Side-chain changes in a minibinder against a bacterial carbonic anhydrase

The starting design is a helical minibinder of 79 residues, modelled against a carbonic anhydrase from the Terrabacteria group. All structures and binding effects here are computed, and none has been measured.

Target sequence: MEQFHAGDLVVRPRRRLSVLTCMDSRYTAQGVLGLALGDAHIIRNAGGRVTDDAIRSLVLSAHLLGTRGCVVIHHADCGLFQVSNEAIHDRIREATGADASGIDFLPFADLEASVREDVTRLRESDLFPADYEVQGFTYDVRTGRLAPVEA

Starting design: NKLENWALTAIRWARTDALKKYIELIYDKIVEKVSDPDRQVELLNKFLKGYYDTLDANGDEEPTEKQIKKIYDSVAALI

Backbone model:
Amino acid sequence: MEQFHAGDLVVRPRRRLSVLTCMDSRYTAQGVLGLALGDAHIIRNAGGRVTDDAIRSLVLSAHLLGTRGCVVIHHADCGLFQVSNEAIHDRIREATGADASGIDFLPFADLEASVREDVTRLRESDLFPADYEVQGFTYDVRTGRLAPVEA
Amino acid sequence: NKLENWALTAIRWARTDALKKYIELIYDKIVEKVSDPDRQVELLNKFLKGYYDTLDANGDEEPTEKQIKKIYDSVAALI
């Protein structure tokens, strides 16, 4: 009974925070940011990119579940780093025969620029509360160090 | 270095100058007095937990500087 403290958590994240980061299996937002269960919404996708679905989730997080902002974290040891859409499309065609040319996989050549782009996209969206805060970081999986990115 | 990451993000995430001030103060005291990395992050987390517990108790109203100082004093006493 007492070791099931998750049953005592409320649905609203305690830190009023969402985290968007890469799905890379070598780290967790909890480990990087010192988060406990129930502290934040955690959204993970390929590259930690601000996609339409990430925006959908973050907007609902803000308006329905009381988060006041988002931290975006990208890292350089990512499969999307320094590749092109064309290279990804070609690889899929070679392996499966499928034509993925209509899909933007959001690769990025510059790590800090990718964070600035995504932070800017969230800040420029009018779907969030007026005081919604967005912060960006790069993460080095080899040293475990976060570095802030100014957008 | 977990302590630096967690303090940096906590400071940049802090919505009030009072909170930023006391995160910096507790960070400086931890670094000065505590050498064990696991204990360092435990103490920072105890401060942050105290802050967010107070935010909850205040019905999502920002803790006053007096409330934040009380949390700081409580954690600093463990150092």
């Amino acid at each position: 009974m007492e070791q099931f403290h998750a049953g005592d958590l409320v649905v609203r994240p305690r830190r009023r925070l969402s985290v968007l980061t890469c799905m890379d299996s070598r780290y967790t937002a909890q480990g990087v940011l010192g988060l406990a269960l129930g502290d934040a919404h955690i959204i993970r996708n390929a590259g930690g990119r601000v996609t339409d679905d990430a925006i959908r989730s973050l907007v609902l997080s803000a308006h329905l579940l009381g988060t006041r902002g988002c931290v975006v974290i990208h890292h350089a040891d990512c499969g999307l780093f320094q590749v092109s859409n064309e290279a990804i499309h070609d690889r899929i065609r070679e392996a499966t025969g499928a034509d993925a040319s209509g899909i933007d996989f959001l690769p990025f050549a510059d790590l800090e620029a990718s964070v600035r782009e995504d932070v800017t996209r969230l800040r420029e969206s009018d779907l969030f509360p007026a005081d919604y805060e967005v912060q960006g970081f790069t993460y080095d999986v080899r040293t475990g160090r976060l570095a802030p990115v100014e957008a | 270095n977990k302590l630096e990451n967690w303090a940096l993000t906590a400071i940049r995430w802090a919505r009030t100058d009072a909170l930023k001030k006391y995160i910096e103060l507790i960070y400086d005291k931890i670094v000065e007095k505590v050498s064990d990395p696991d204990r360092q992050v435990e103490l920072l987390n105890k401060f942050l937990k105290g802050y967010y517990d107070t935010l909850d108790a205040n019905g999502d109203e920002e803790p006053t500087e007096k409330q934040i100082k009380k949390i700081y004093d409580s954690v600093a006493a463990l150092i």

Binder helix 1 lies across target strands, where Leu8, Thr9 and Arg12 gather around target Phe137 and Asn5 hydrogen bonds to the target backbone. Helix 3 and the loop after it face the target's Arg12, Arg14, Arg15, Arg16 and Arg68, all in loops. Both chains have an Arg12 and an Arg15, so watch which is meant. Every mutation is in the binder and is compared with the current lead, initially the starting design.

Trial 1. Asp60→Tyr replaces a loop residue that forms salt bridges with target Arg12, Arg16 and Arg68. Predicted binding is weaker. The variant has no reliable pose to inspect, but removing a negative charge from among these arginines is a plausible cost.

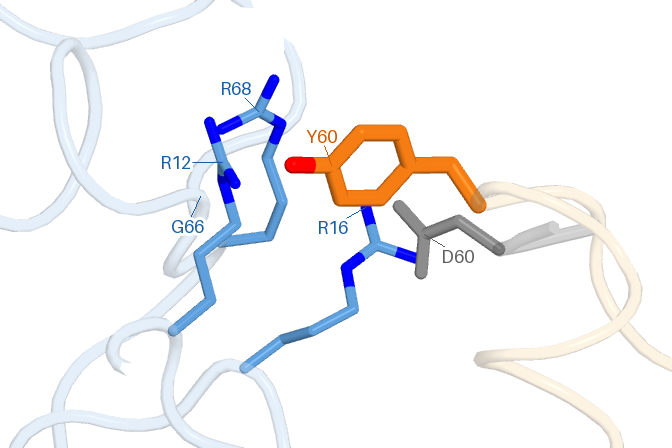
Asp60→Tyr near target Arg12, Arg16 and Arg68, with the old side chain gray, the new one orange and target residues blue. These views use one predicted model apiece and draw its polar contacts as dashes; the discussion ignores those that don't recur across predictions.

Trial 2. Leu55→Asp puts a short acid on helix 3, where leucine rests against target Arg16. The result is much weaker predicted binding, and the binder cannot be placed with confidence. Aspartate may give up the nonpolar contact without reaching the arginine's charge, and it is also a poor helix former.

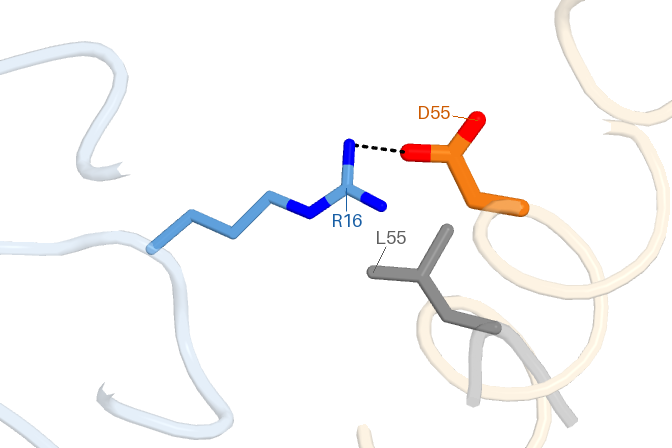
Leu55→Asp beside target Arg16.

Trial 3. Leu55→Val tries a smaller hydrophobic residue at the same contact with target Arg16. Binding is predicted to weaken, again with an uncertain pose. Greasiness alone seems insufficient, perhaps because valine has less reach and its branching near the backbone suits helices less well.

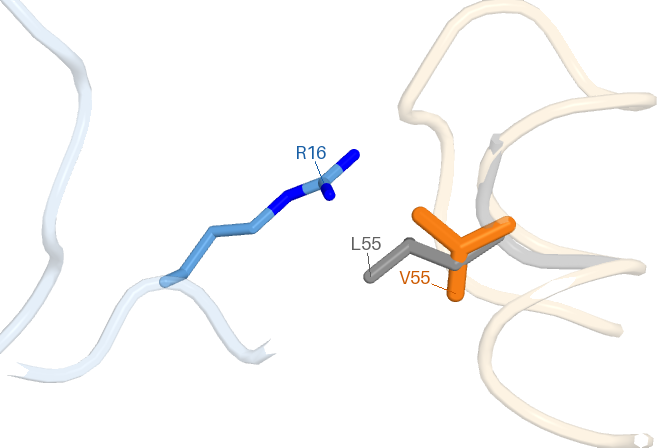
Leu55→Val overlaid on the earlier design's pose, with target Arg16.

Trial 4. Lys49→Asp reverses a positive charge on helix 3 that sits close to target Arg14. Predicted binding is stronger, and this variant becomes the current lead. Asp49 forms salt bridges with target Arg14 and Arg15, so the likely benefit is repulsion turned into attraction. Among the shifts elsewhere, binder Tyr51 gains a hydrogen bond to target Arg68, while binder Asp60 loses its bridge to target Arg12.

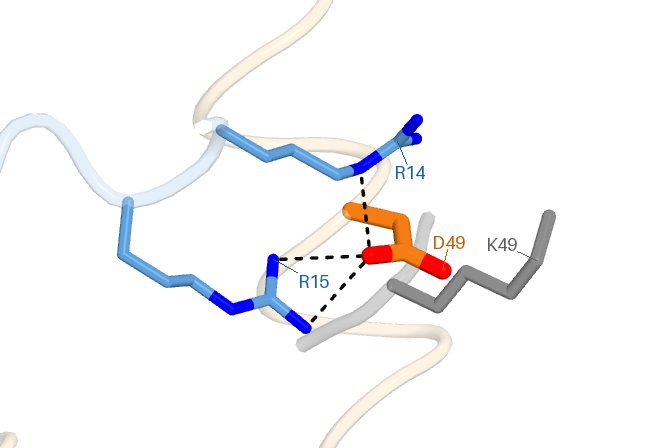
Lys49→Asp with target Arg14 and Arg15.

Trial 5. Asp53→Thr removes a helix 3 acid that pairs with target Arg14 in the starting design but has no stable partner in the current lead. Predicted binding hardly moves, so Asp53 stays. Threonine finds no lasting contact either, suggesting that this charge matters little once Asp49 is present.

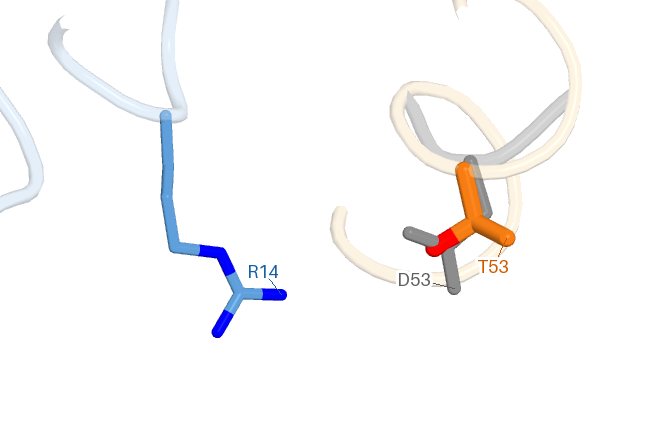
Asp53→Thr near target Arg14.

Trial 6. Leu55→Gln substitutes a neutral polar side chain for a leucine that now only grazes target Arg16 and Arg68. This weakens predicted binding. Glutamine is just as loosely engaged, and hydrogen bonds disappear between binder Tyr51 and target Arg68 and between binder Tyr52 and the backbone of target Arg15. Nothing appears to compensate for those losses.

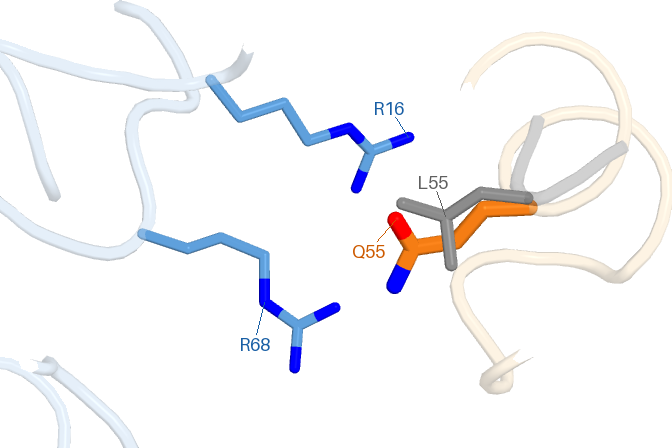
Leu55→Gln with target Arg16 and Arg68.

Trial 7. Leu55→Glu brings an acid to that same light contact with target Arg16 and Arg68. Predicted binding is about level, and leucine is kept. Glutamate bridges to both arginines, but the same tyrosine hydrogen bonds go, and binder Asp60 trades target Arg16 for Arg12 and Arg68. Being longer than aspartate and charged unlike glutamine, it may just repay the loss of leucine, though aspartate was tested in an earlier lead.

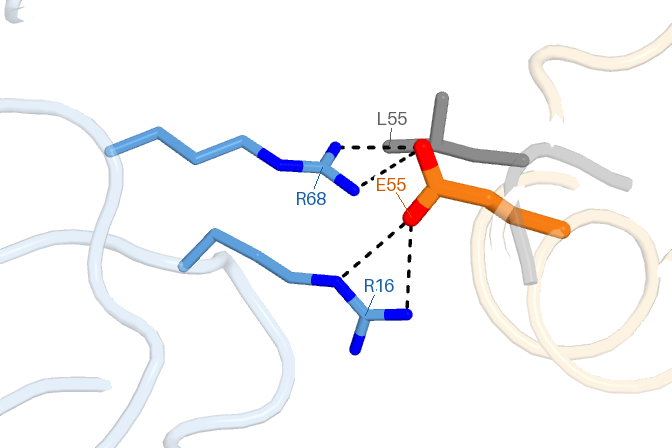
Leu55→Glu with target Arg16 and Arg68.

Trial 8. Tyr52→Trp enlarges a helix 3 ring that lies against target Arg15 and Arg16 and hydrogen bonds to the former's backbone. There is no clear change in predicted binding, and the current lead stands. Tryptophan also reaches target Arg68 but lacks the hydrogen bond, and with some contacts lost elsewhere, the exchange seems roughly even.

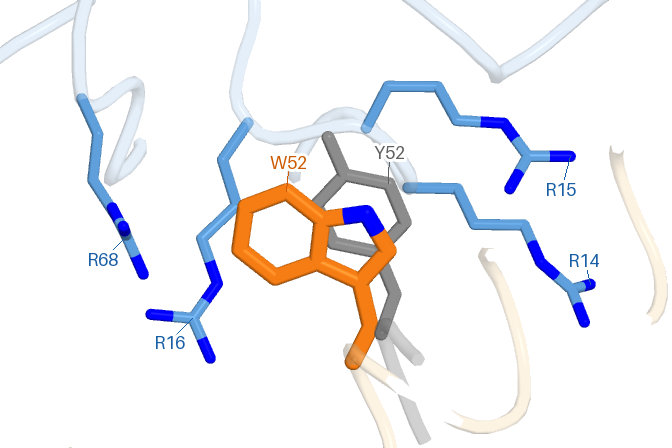
Tyr52→Trp among target Arg14, Arg15, Arg16 and Arg68.

Trial 9. Glu62→Trp replaces a loop acid that is paired with target Arg68. Predicted binding comes out similar, so the mutation is not carried forward. Tryptophan lies against the same arginine, and aromatic packing may stand in for the salt bridge.

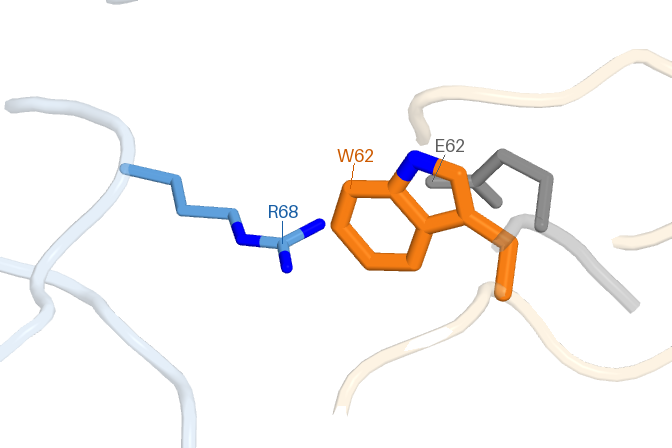
Glu62→Trp beside target Arg68.

Trial 10. Arg12→Met alters a residue of binder helix 1 that hydrogen bonds to target Gln135, pairs with Glu150 and touches Phe137 and Pro148. The variant is predicted to bind about as well, and is set aside. Methionine loses both polar interactions but still contacts target Gln135, Phe137 and Pro148, which suggests that packing is this position's main contribution.

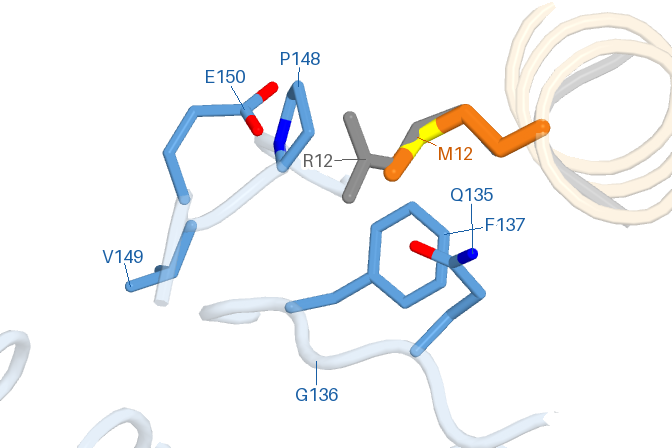
Binder Arg12→Met with target Gln135, Phe137, Pro148 and Glu150.

Trial 11. Leu48→Tyr adds a ring on helix 3 where leucine just brushes target Arg15. Predicted binding is essentially unchanged, leaving the current lead in place. Tyrosine makes fuller contact with that arginine, but binder Trp6 loses touch with target Leu33 and Leu35, possibly cancelling any gain.

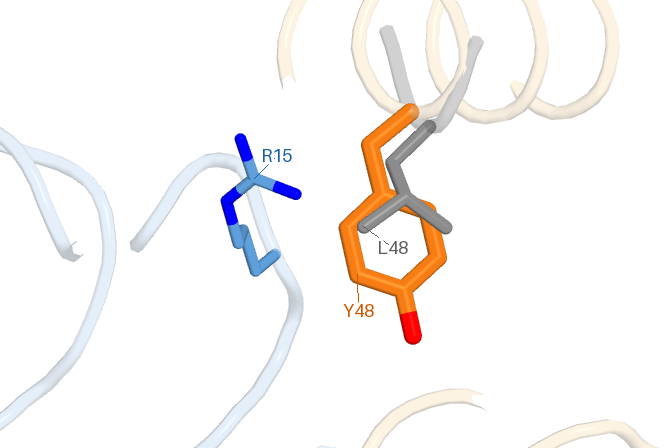
Leu48→Tyr beside target Arg15.

Trial 12. Trp13→Met puts a flexible chain on helix 1 in place of a large ring touching target Leu17, Arg68, Gly69, Cys70, Val71 and Glu133. Predicted binding is much stronger, making this the current lead. Methionine leaves target Leu17 and Arg68, keeps the others and adds Gln135, while binder Arg15 settles against target Asp131. A slimmer chain probably conforms to these strands better than a rigid indole.

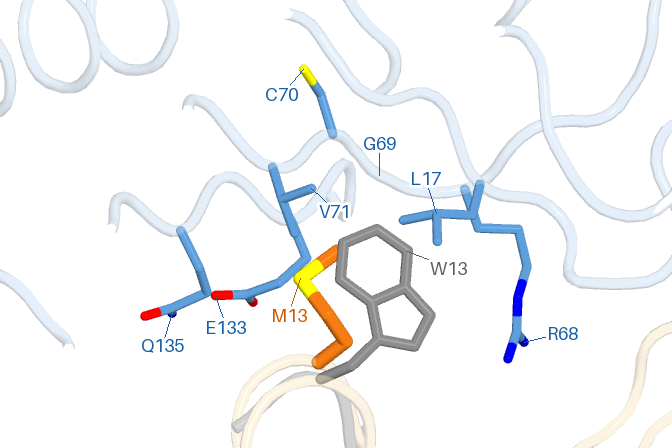
Trp13→Met with target Leu17, Arg68, Gly69, Cys70, Val71, Glu133 and Gln135.

Trial 13. Met13→Phe places a ring smaller than tryptophan's where methionine meets target Gly69, Cys70, Val71, Glu133 and Gln135. The prediction is weaker binding. Phenylalanine keeps all these neighbors and adds target Leu17, but binder Arg15 loses its packing against target Arg68 and Asp131. Both aromatics trail methionine, so fit seems to matter more than how much is touched.

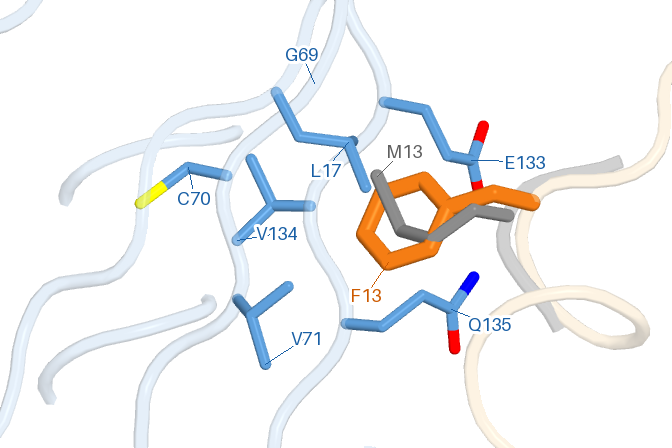
Met13→Phe with target Leu17, Gly69, Cys70, Val71, Glu133 and Gln135.

Trial 14. Leu48→Lys introduces a positive charge at leucine's glancing contact with target Arg15. Predicted binding weakens. Lysine lies along the arginine, and binder Trp6 loses contact with target Arg15, Leu17 and Leu33. Since tyrosine also disturbs Trp6 yet is tolerated, extra positive charge beside the arginines is the likelier problem.

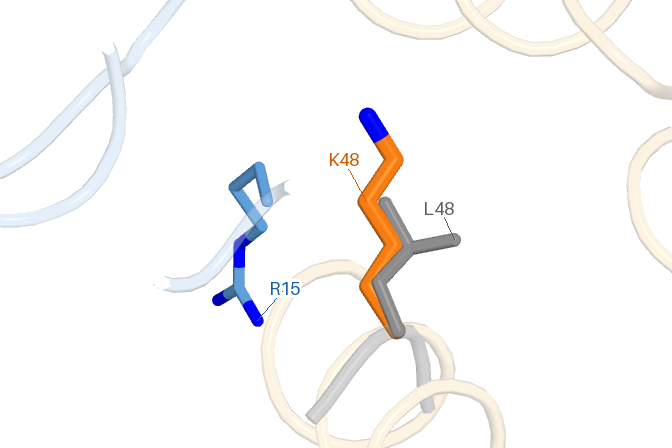
Leu48→Lys beside target Arg15.

Trial 15. Trp6→Met changes a helix 1 residue in contact with target Arg15, Leu17, Leu33 and Leu35. Stronger binding is predicted, and the mutation joins the current lead. Methionine sits against target Leu33 and Gly34, while binder Leu8 gains contact with target Leu146 and binder Leu48 with target Arg15. Less bulk may let both helices seat better.

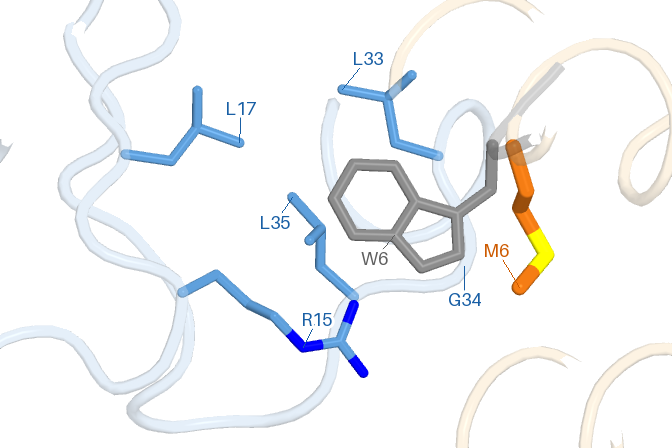
Trp6→Met with target Arg15, Leu17, Leu33, Gly34 and Leu35.

Trial 16. Gly59→Met adds a side chain at a loop position with no persistent target contact. Predicted binding stays about the same, and glycine remains. Methionine also finds no steady partner, which probably explains the lack of effect.

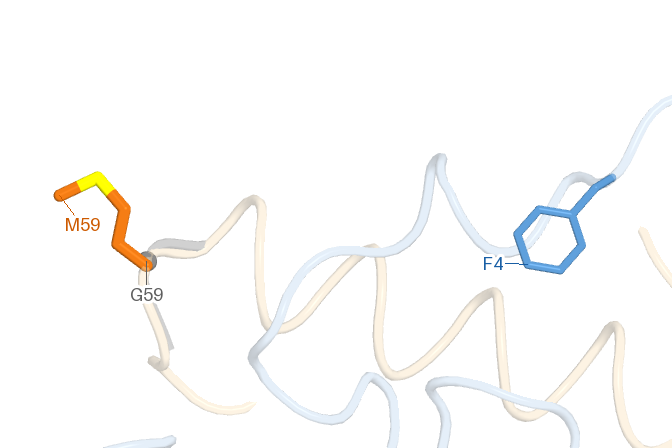
Gly59→Met with target Phe4.

Trial 17. Asn5→Val removes a helix 1 amide that hydrogen bonds to the backbone of target Val32, Gly144 and Leu146. The variant has weaker predicted binding. Valine touches target Phe137 and Leu146, but its side chain cannot hydrogen bond, and binder Glu4 loses its salt bridge to target Arg145. New hydrogen bonds from binder Asn1, Lys2 and Thr9 apparently do not make up the difference.

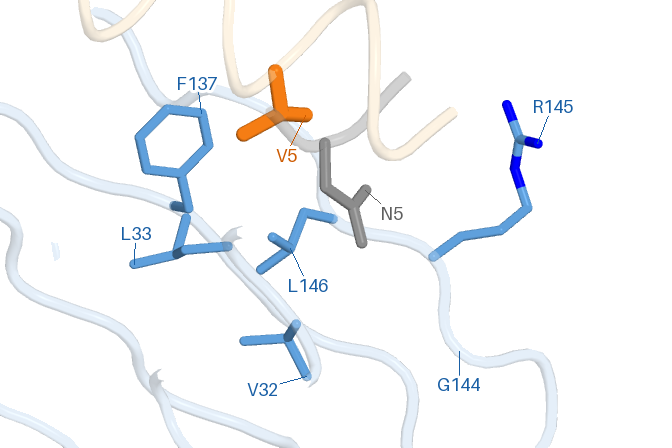
Asn5→Val with target Val32, Phe137, Gly144, Arg145 and Leu146.

Trial 18. Ile11→Leu swaps isomers at a helix 1 position that does not consistently touch the target. Predicted binding is comparable, so isoleucine is retained. Leucine likewise stays off the interface, and the small contact shifts at binder Arg12 and Met13 seem to have no net effect.

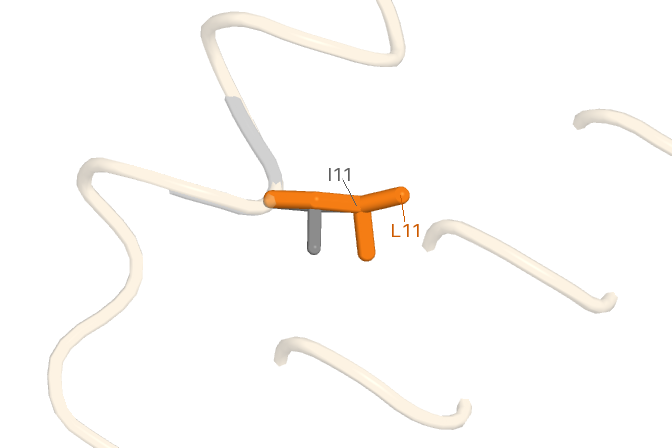
Ile11→Leu, with no target residue close enough to draw.

The best design overall carries Lys49→Asp, Trp13→Met and Trp6→Met, and its predicted binding is much stronger than the starting design's, with a confidently modelled interface.

Final design: NKLENMALTAIRMARTDALKKYIELIYDKIVEKVSDPDRQVELLNKFLDGYYDTLDANGDEEPTEKQIKKIYDSVAALI

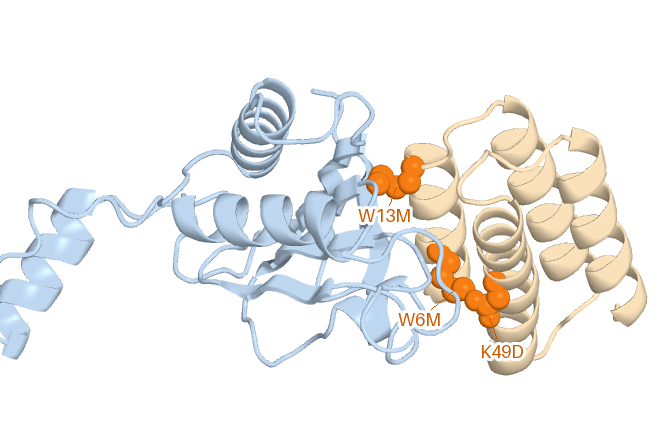
The final complex, with the target pale blue, the binder pale orange and side chains that differ from the start as orange spheres.

On binder helix 1, the predictions favor adaptable packing alongside a polar anchor. Methionine is preferred to either aromatic tried at position 13, against target Gly69 to Val71, and to tryptophan at position 6, against target Leu33 and Gly34. Position 5 favors asparagine, which can hydrogen bond to the target backbone. Binder Leu8 and Thr9 cover target Phe137 but were not varied, while position 12 accepts a long side chain with or without charge.

On helix 3 and the following loop, the predictions favor acids facing the target's arginines, especially aspartate at binder positions 49 and 60. Binder Asp56 also pairs with target Arg16, though it was not tested, and the acids at 53 and 62 appear replaceable. Position 55 does best with leucine or glutamate, and position 52 takes tyrosine or tryptophan. The choices to avoid, by these predictions, are lysine at 48 or 49, aspartate, valine or glutamine at 55, tyrosine at 60, valine at 5, and bulky rings at 6 and 13.